The target is the chemotaxis protein CheY from Archaea.

Target sequence: MSKKIMVVDDEPDILTTVGQMLEMSGFEVIRAASGKECIKKLTQSSANPDLIVLDIMMPEVSGWDVAAKIKENPRWNKIPIVFLTAKGDVMSIGMGGMTSEDYIVKPFDIKDLIERVKKILENY

Starting minibinder: SYNFKPLTEENIHEAPARVMYYEILKKKGKRKILKKLKRKLKKVEEPRLSRVLELLIEMLEKYIASQ

Predicted structure:
Amino acid sequence: MSKKIMVVDDEPDILTTVGQMLEMSGFEVIRAASGKECIKKLTQSSANPDLIVLDIMMPEVSGWDVAAKIKENPRWNKIPIVFLTAKGDVMSIGMGGMTSEDYIVKPFDIKDLIERVKKILENY
Amino acid sequence: SYNFKPLTEENIHEAPARVMYYEILKKKGKRKILKKLKRKLKKVEEPRLSRVLELLIEMLEKYIASQ
């Protein structure tokens, strides 16, 4: 059975390109254009992602707030999160290597993202 | 159904701290991690990261003390 990847980003080009490349790699993809849409889809019983790719820099609701909601909820807190961050983001730079979260800086190589996703899912 | 608190300059550090806290709760060696966080706080020059680390350290100390 194919693994399900949720991609959360307010940038249409990211949702389209990353989603398509993940689908071509054999994954089922759930797309969310906002933090609210992400939580709405996770709440629906049909959405059971095996991994979430989450943009930190979204309008209205930051990816940090979305991630906090996910990690505090027992239903979702085991889902690994890969963060997409901006170059120079103080949080990603300052906290890199201190926790188990994966951080990928934009702009990124799509192949590197897909390889990271595969590696995380192999170890899960 | 989920309430997101509006982001302000006073609370922008809270969500990152909570994310890192919940991740640390899943791990062994929390006292070792706490030591690393305290060393990091001493080196950090960025005010927002300092605020995140301070809150994270506080939460982790309370958790460890409650065990």

Every structure and binding outcome here is a computed prediction, and nothing has been measured.

What does Y2F/F4L/L56D do to the starting binder? In its opening loop, Y2 touches CheY's I39, while F4 nestles among the target's K36, I39, V61, D65, V66 and K69. L56, in binder helix 3, has no regular partner on CheY.

Result: Predicted affinity decreases sharply, and the model cannot place the binder reliably. A charge at position 56 may upset the fold, but the three mutations' effects cannot be separated.

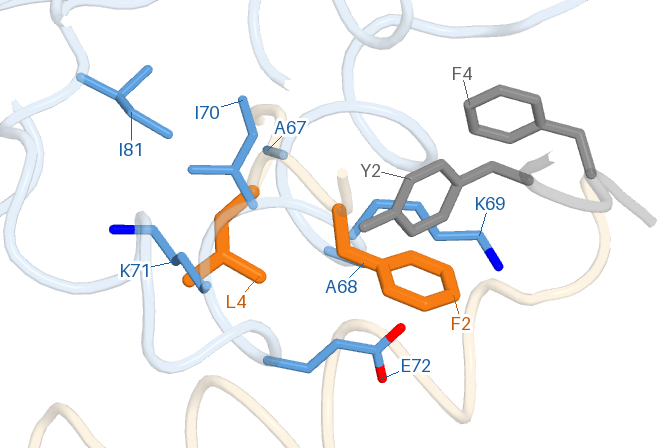
F4L and Y2F overlaid on the earlier pose, with old side chains gray, new ones orange and target residues, including K69, K71 and E72, blue. In every panel, a dashed line is a polar contact in that particular model; only those that persist from model to model count as bonds in the text.

What about F4M alone, which puts a flexible methionine in place of the ring lying against CheY's I39, V61 and their neighbors?

Result: Predicted affinity is essentially unchanged, so the starting design stays the running best. M4 keeps the target's I39, V61, D65 and V66 but loses K36 and K69, and the binder's Y2 and N3 lose their contacts too. Covering the hydrophobic center of this patch may be enough.

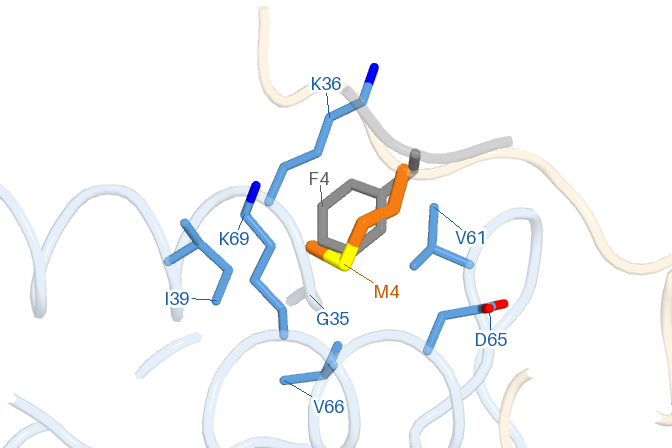
F4M among target residues K36, I39, V61, D65, V66 and K69.

How does M20R fare? This methionine in binder helix 1 rests against CheY's M95 and T99.

Result: The mutant is less likely to bind, by the model, and no dependable complex emerges. Arginine's charge is probably a poor match for this largely nonpolar surface.

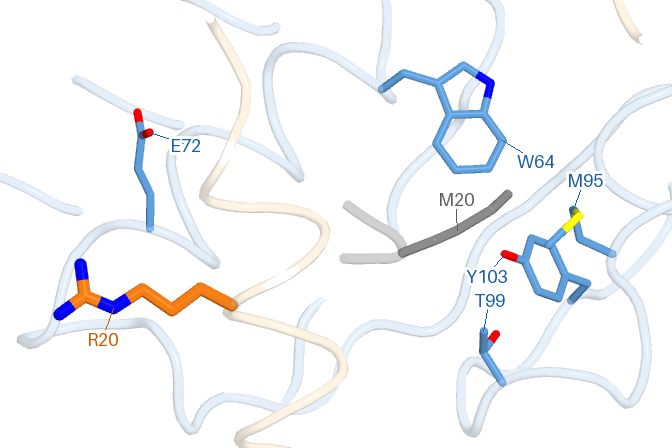
M20R overlaid on the earlier pose, with target residues including W64, M95 and T99.

What happens when E23D shortens an acid in helix 1? E23 forms a salt bridge with CheY's K71, but also lies against the target's negatively charged E101.

Result: Predicted affinity increases, and this mutant becomes the running best. D23 keeps the salt bridge and adds a hydrogen bond to the backbone of target S100. It remains near E101 but no longer presses against it, so the shorter side chain may ease repulsion while preserving the attraction.

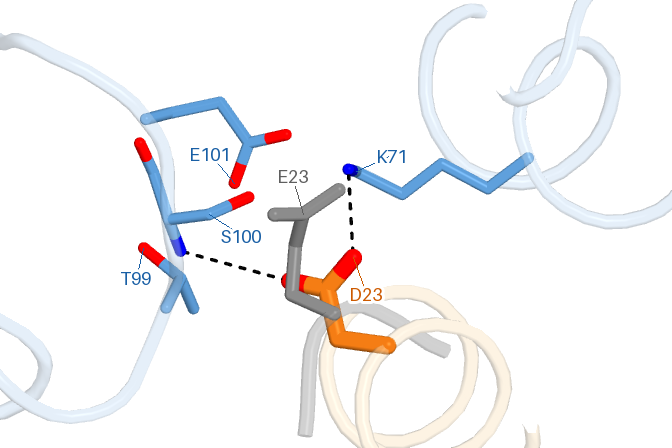
E23D beside target residues K71, T99, S100 and E101.

What does Y22R change? Y22, also in helix 1, lies along CheY's K71 and E72 and hydrogen-bonds to the latter.

Result: By the model, binding becomes less likely. R22 touches the same residues, but the hydrogen bond is gone with no salt bridge to replace it, and the binder's D23 loses its bond to target S100. A ring may suit this spot better than a flexible positive side chain next to K71.

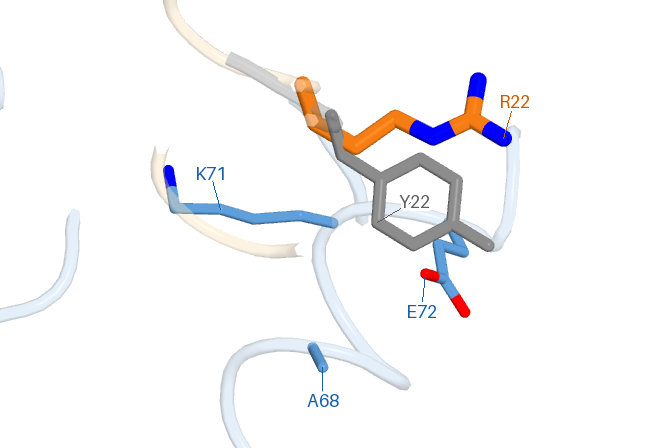
Y22R with target residues A68, K71 and E72.

How does the interface respond to A15V? The methyl group of A15, in helix 1, meets CheY's W64 and D65.

Result: There is a large decrease in predicted affinity, and the binder's placement becomes uncertain. The helix probably sits too close to the target here to accommodate valine's branched side chain.

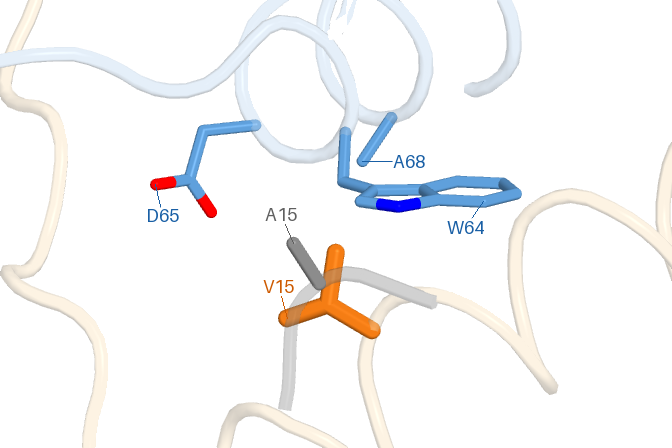
A15V next to target residues W64, D65 and A68.

What comes of L49Y in helix 3? The leucine lies over CheY's G94, where the lack of a side chain leaves the target's backbone accessible.

Result: Predicted affinity decreases. Y49 reaches target M95 and hydrogen-bonds to the G94 backbone, while the binder's D23 loses its bond to target S100. One possibility is that the new hydrogen bond does not repay the cost of taking tyrosine's hydroxyl out of water.

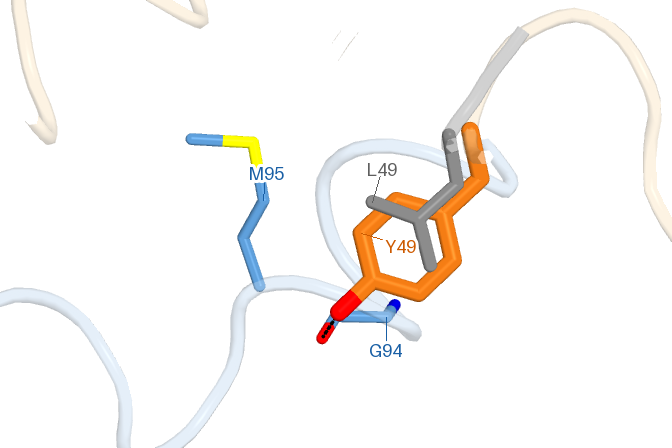
L49Y with target residues G94 and M95.

Does L7Y make a difference? L7, in the binder's opening loop, only grazes CheY's S62 and D65.

Result: The model finds binding about as likely as before, and the mutation is not kept. Y7 settles against target S62, but the salt bridge between binder R18 and target E72 disappears. The gain and loss may offset each other.

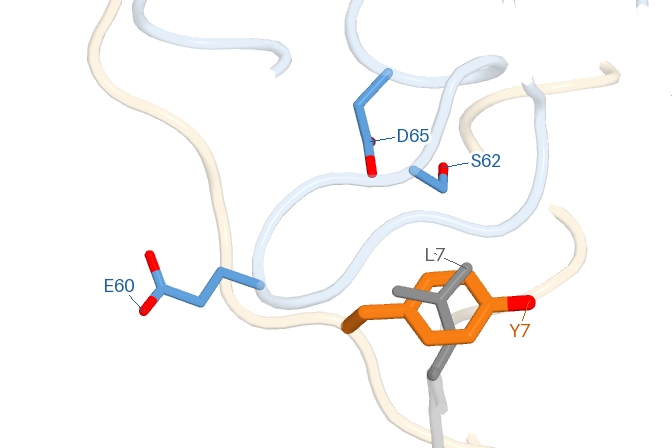
L7Y near target residues E60, S62 and D65.

What about A15I, which puts a longer hydrophobic side chain where alanine meets CheY's W64 and D65?

Result: This mutant is far less likely to bind, by the model, with no well-defined bound arrangement. Isoleucine, like valine, branches right beside the backbone, strengthening the inference that space here is tight.

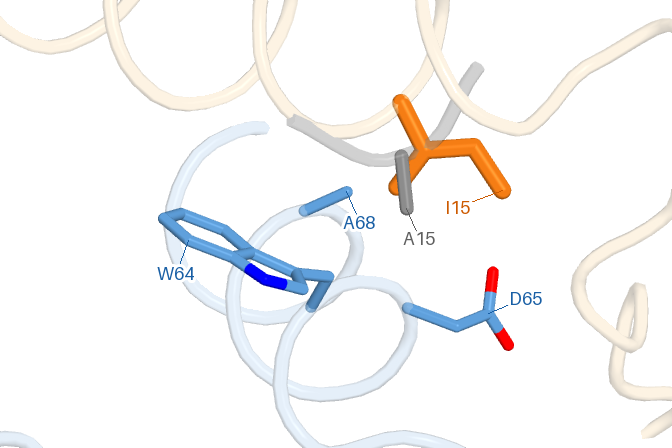
A15I beside target residues W64, D65 and A68.

How does K40H play out in helix 2? In the running best, this lysine leans on CheY's M98.

Result: Predicted affinity decreases. H40 still touches M98, so the contacts do not explain the drop. Lysine's long, flexible stem may simply fit against methionine better than a short polar ring does.

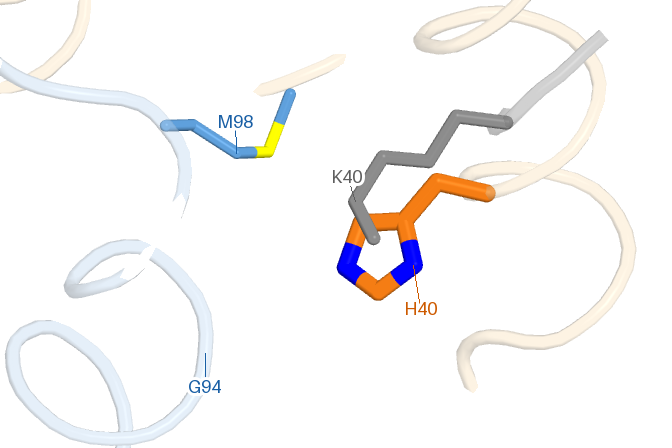
K40H with target residues G94 and M98.

What is the combined effect of L37M/E46Q/L53A? L37 in helix 2 touches CheY's M98, E46 in the following loop touches its V90, and L53 in helix 3 just brushes M98.

Result: The model rates the mutant less likely to bind. M37 and Q46 keep their partners, A53 has no consistent target contact, and the binder's D23 loses its bond to target S100. Shrinking L53 might loosen the binder's own packing, though no single mutation can be blamed.

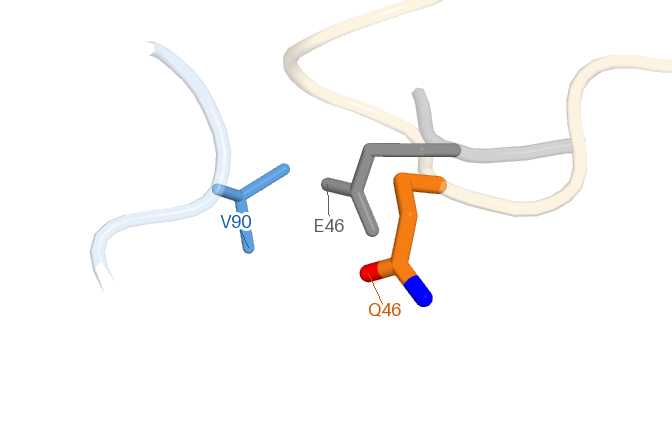
E46Q next to target residue V90.

What does P16Y do? This proline in helix 1 faces a hydrophobic cluster formed by CheY's W64, M91 and M95.

Result: Predicted affinity holds roughly steady, and the running best stands. Y16 keeps W64 and M91 and trades M95 for target V90. Elsewhere, the binder's K5 gains a backbone hydrogen bond to target D65, while its R18 and Y22 lose their polar links to target E72. The interface seems to absorb the ring by rearranging, with no net benefit.

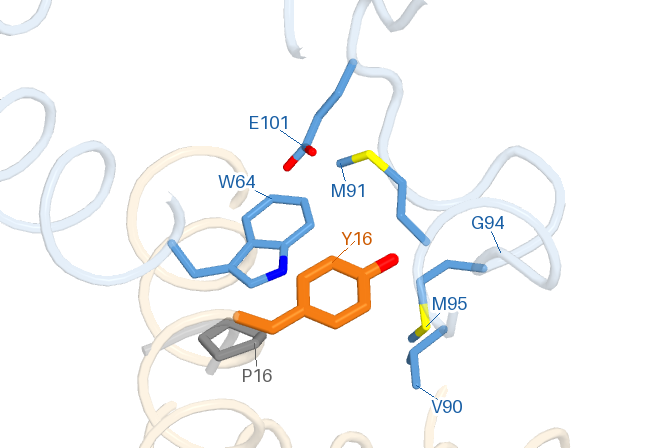
P16Y among target residues W64, V90, M91 and M95.

What if K40Y sets a large aromatic side chain where lysine meets CheY's M98?

Result: Predicted affinity decreases. Y40 touches both G94 and M98 on the target, and the binder's M20 exchanges target M98 for W64. Other contacts appear as well, so the cause is unclear. Taken with K40H, this suggests that position 40 prefers lysine's flexibility or charge to a ring.

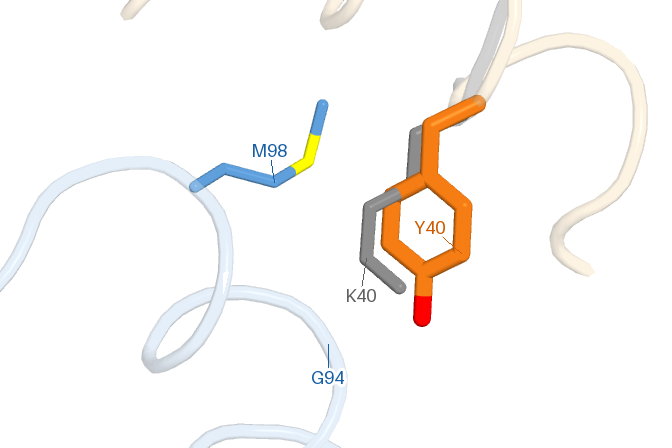
K40Y with target residues G94 and M98, the old binder overlaid on the new pose.

How does M20F compare? In the running best, M20 sits against CheY's M95, M98 and T99.

Result: The mutant is about equally likely to bind, by the model, and is not carried forward. F20 retains M95 and T99, gives up M98 and reaches the target's W64 and M91. Set beside M20R, this implies that hydrophobic character matters more here than exact shape.

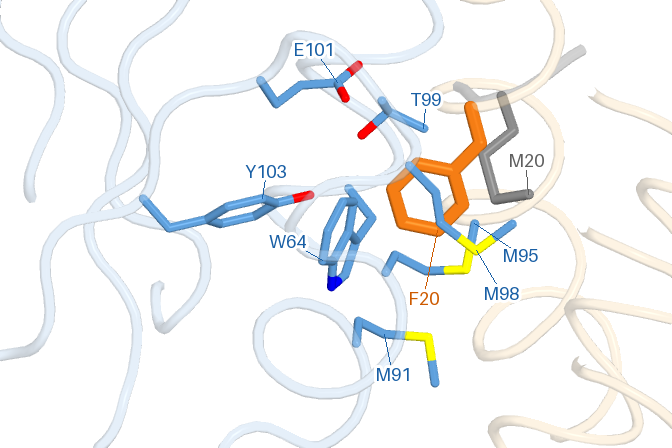
M20F among target residues W64, M91, M95, M98 and T99.

What follows from F4M/V19E/D23E? F4 has no persistent target contact in the current running best. V19, in helix 1, is surrounded by CheY's W64, A67, A68 and K71, while the binder's D23 bonds to target K71 and S100.

Result: Predicted affinity decreases steeply, and the model settles on no clear complex. V19E is the main suspect, since it puts a charge into mostly nonpolar surroundings and F4M alone made little difference earlier. However, the mutant also undoes the favorable E23D, so V19E's share is uncertain.

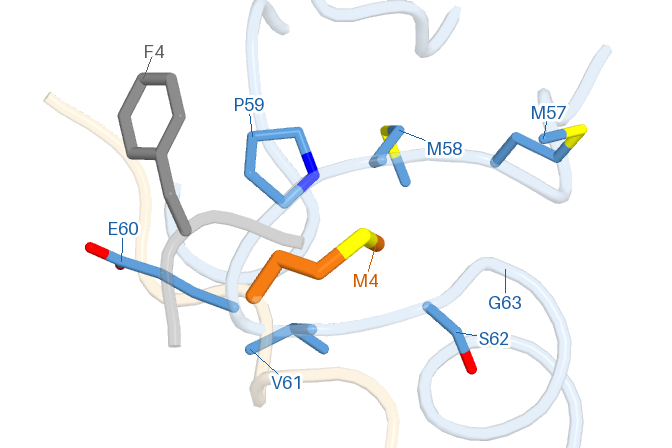
F4M overlaid on the earlier pose, with target residues M57 through G63.

What about L49F, which replaces the leucine over CheY's G94 with a ring that has no hydroxyl?

Result: Binding is more likely, by the model, and L49F joins E23D in the running best. F49 covers target G94 and M95, and the binder's V19 now reaches M95 too. The bond from binder D23 to target S100 is lost, just as with L49Y, so that loss cannot explain their different outcomes. A flat ring seems to suit this surface, with tyrosine's hydroxyl the likely liability.

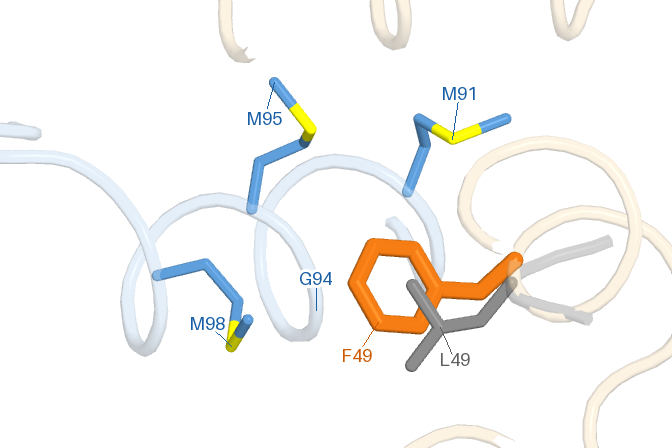
L49F with target residues M91, G94, M95 and M98.

Does S1I matter? The binder's first residue makes only glancing contact with CheY's K69.

Result: The mutation decreases predicted affinity. I1 finds no lasting partner on the target, and the contacts offer no clear explanation.

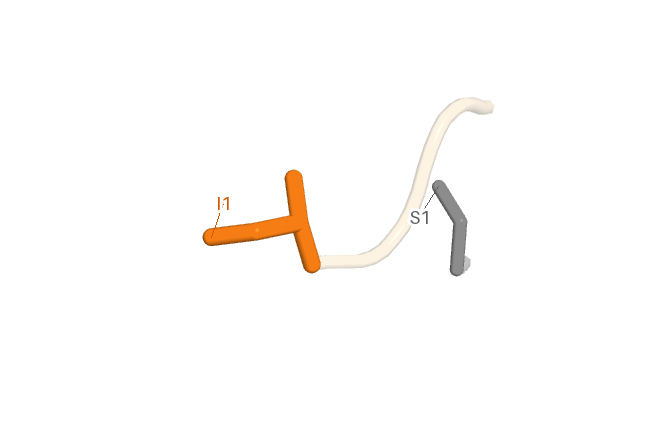
S1I with the old binder overlaid on the new pose and no target residue close enough to draw.

How does helix 1 take A15N/P16F/R18F? A15 meets CheY's W64 and D65, P16 touches its W64, M91 and M95, and R18 skims its A68.

Result: The model makes this mutant much less likely to bind and cannot position it with confidence. Crowding at position 15 would fit the valine and isoleucine results, especially as position 16 has tolerated a ring, but either phenylalanine could contribute.

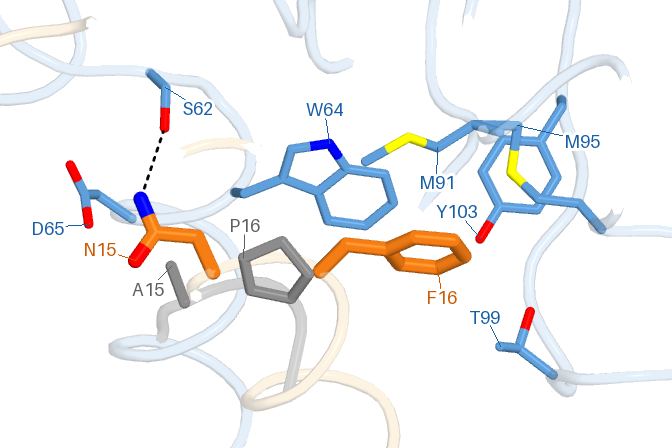
P16F and A15N with target residues including W64, D65, M91 and M95.

What does S1I/P16A/L37I bring? P16 rests on CheY's W64, M91 and M95, whereas S1 and L37 only lightly touch its K69 and M98, respectively.

Result: Predicted affinity increases, and all three mutations enter the running best. A16 keeps target W64 and M95, I1 has no stable contact, and I37 remains marginal. The binder's L7 now lies against target E60 and S62, and its Y22 gains target A68. Since S1I alone was unfavorable, P16A is a plausible driver: alanine is small, favors helices and may let the binder seat differently. No mutant isolates it, though.

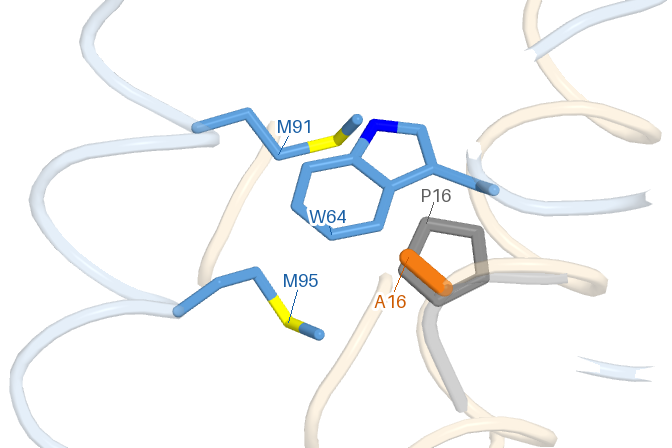
P16A beside target residues W64, M91 and M95.

The overall best design carries S1I/P16A/E23D/L37I/L49F. Its predicted affinity is far higher than the starting design's, and its interface is modelled with confidence.

Final sequence: IYNFKPLTEENIHEAAARVMYYDILKKKGKRKILKKIKRKLKKVEEPRFSRVLELLIEMLEKYIASQ

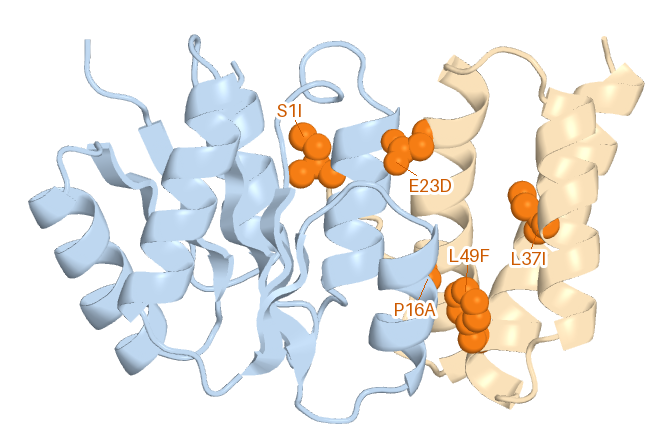
The final complex, with CheY pale blue, the binder pale orange and side chains that differ from the start as orange spheres.

The predictions favor a binder that lays helix 1 closely across CheY's W64, A68 and M95. That means alanine at binder position 15, a compact nonpolar residue such as valine at 19, and methionine or phenylalanine at 20. Position 16 is more permissive, with alanine in the best design. From helix 3, phenylalanine at 49 covers the target's G94, M95 and M98, flanked by binder V52 on target M91 and binder K40 on target M98. In the opening loop, phenylalanine or methionine at 4 suits the patch around CheY's I39 and V61.

At the polar edge, the predictions favor a short acid at binder position 23 to pair with CheY's K71, and tyrosine at 22 along the target's K71 and E72. They disfavor larger side chains at 15, arginine at 20 or 22, rings at 40, tyrosine at 49 and probably a charge at 19. Added contacts alone do not reliably raise predicted affinity: each side chain needs the size and polarity to match the surface it meets.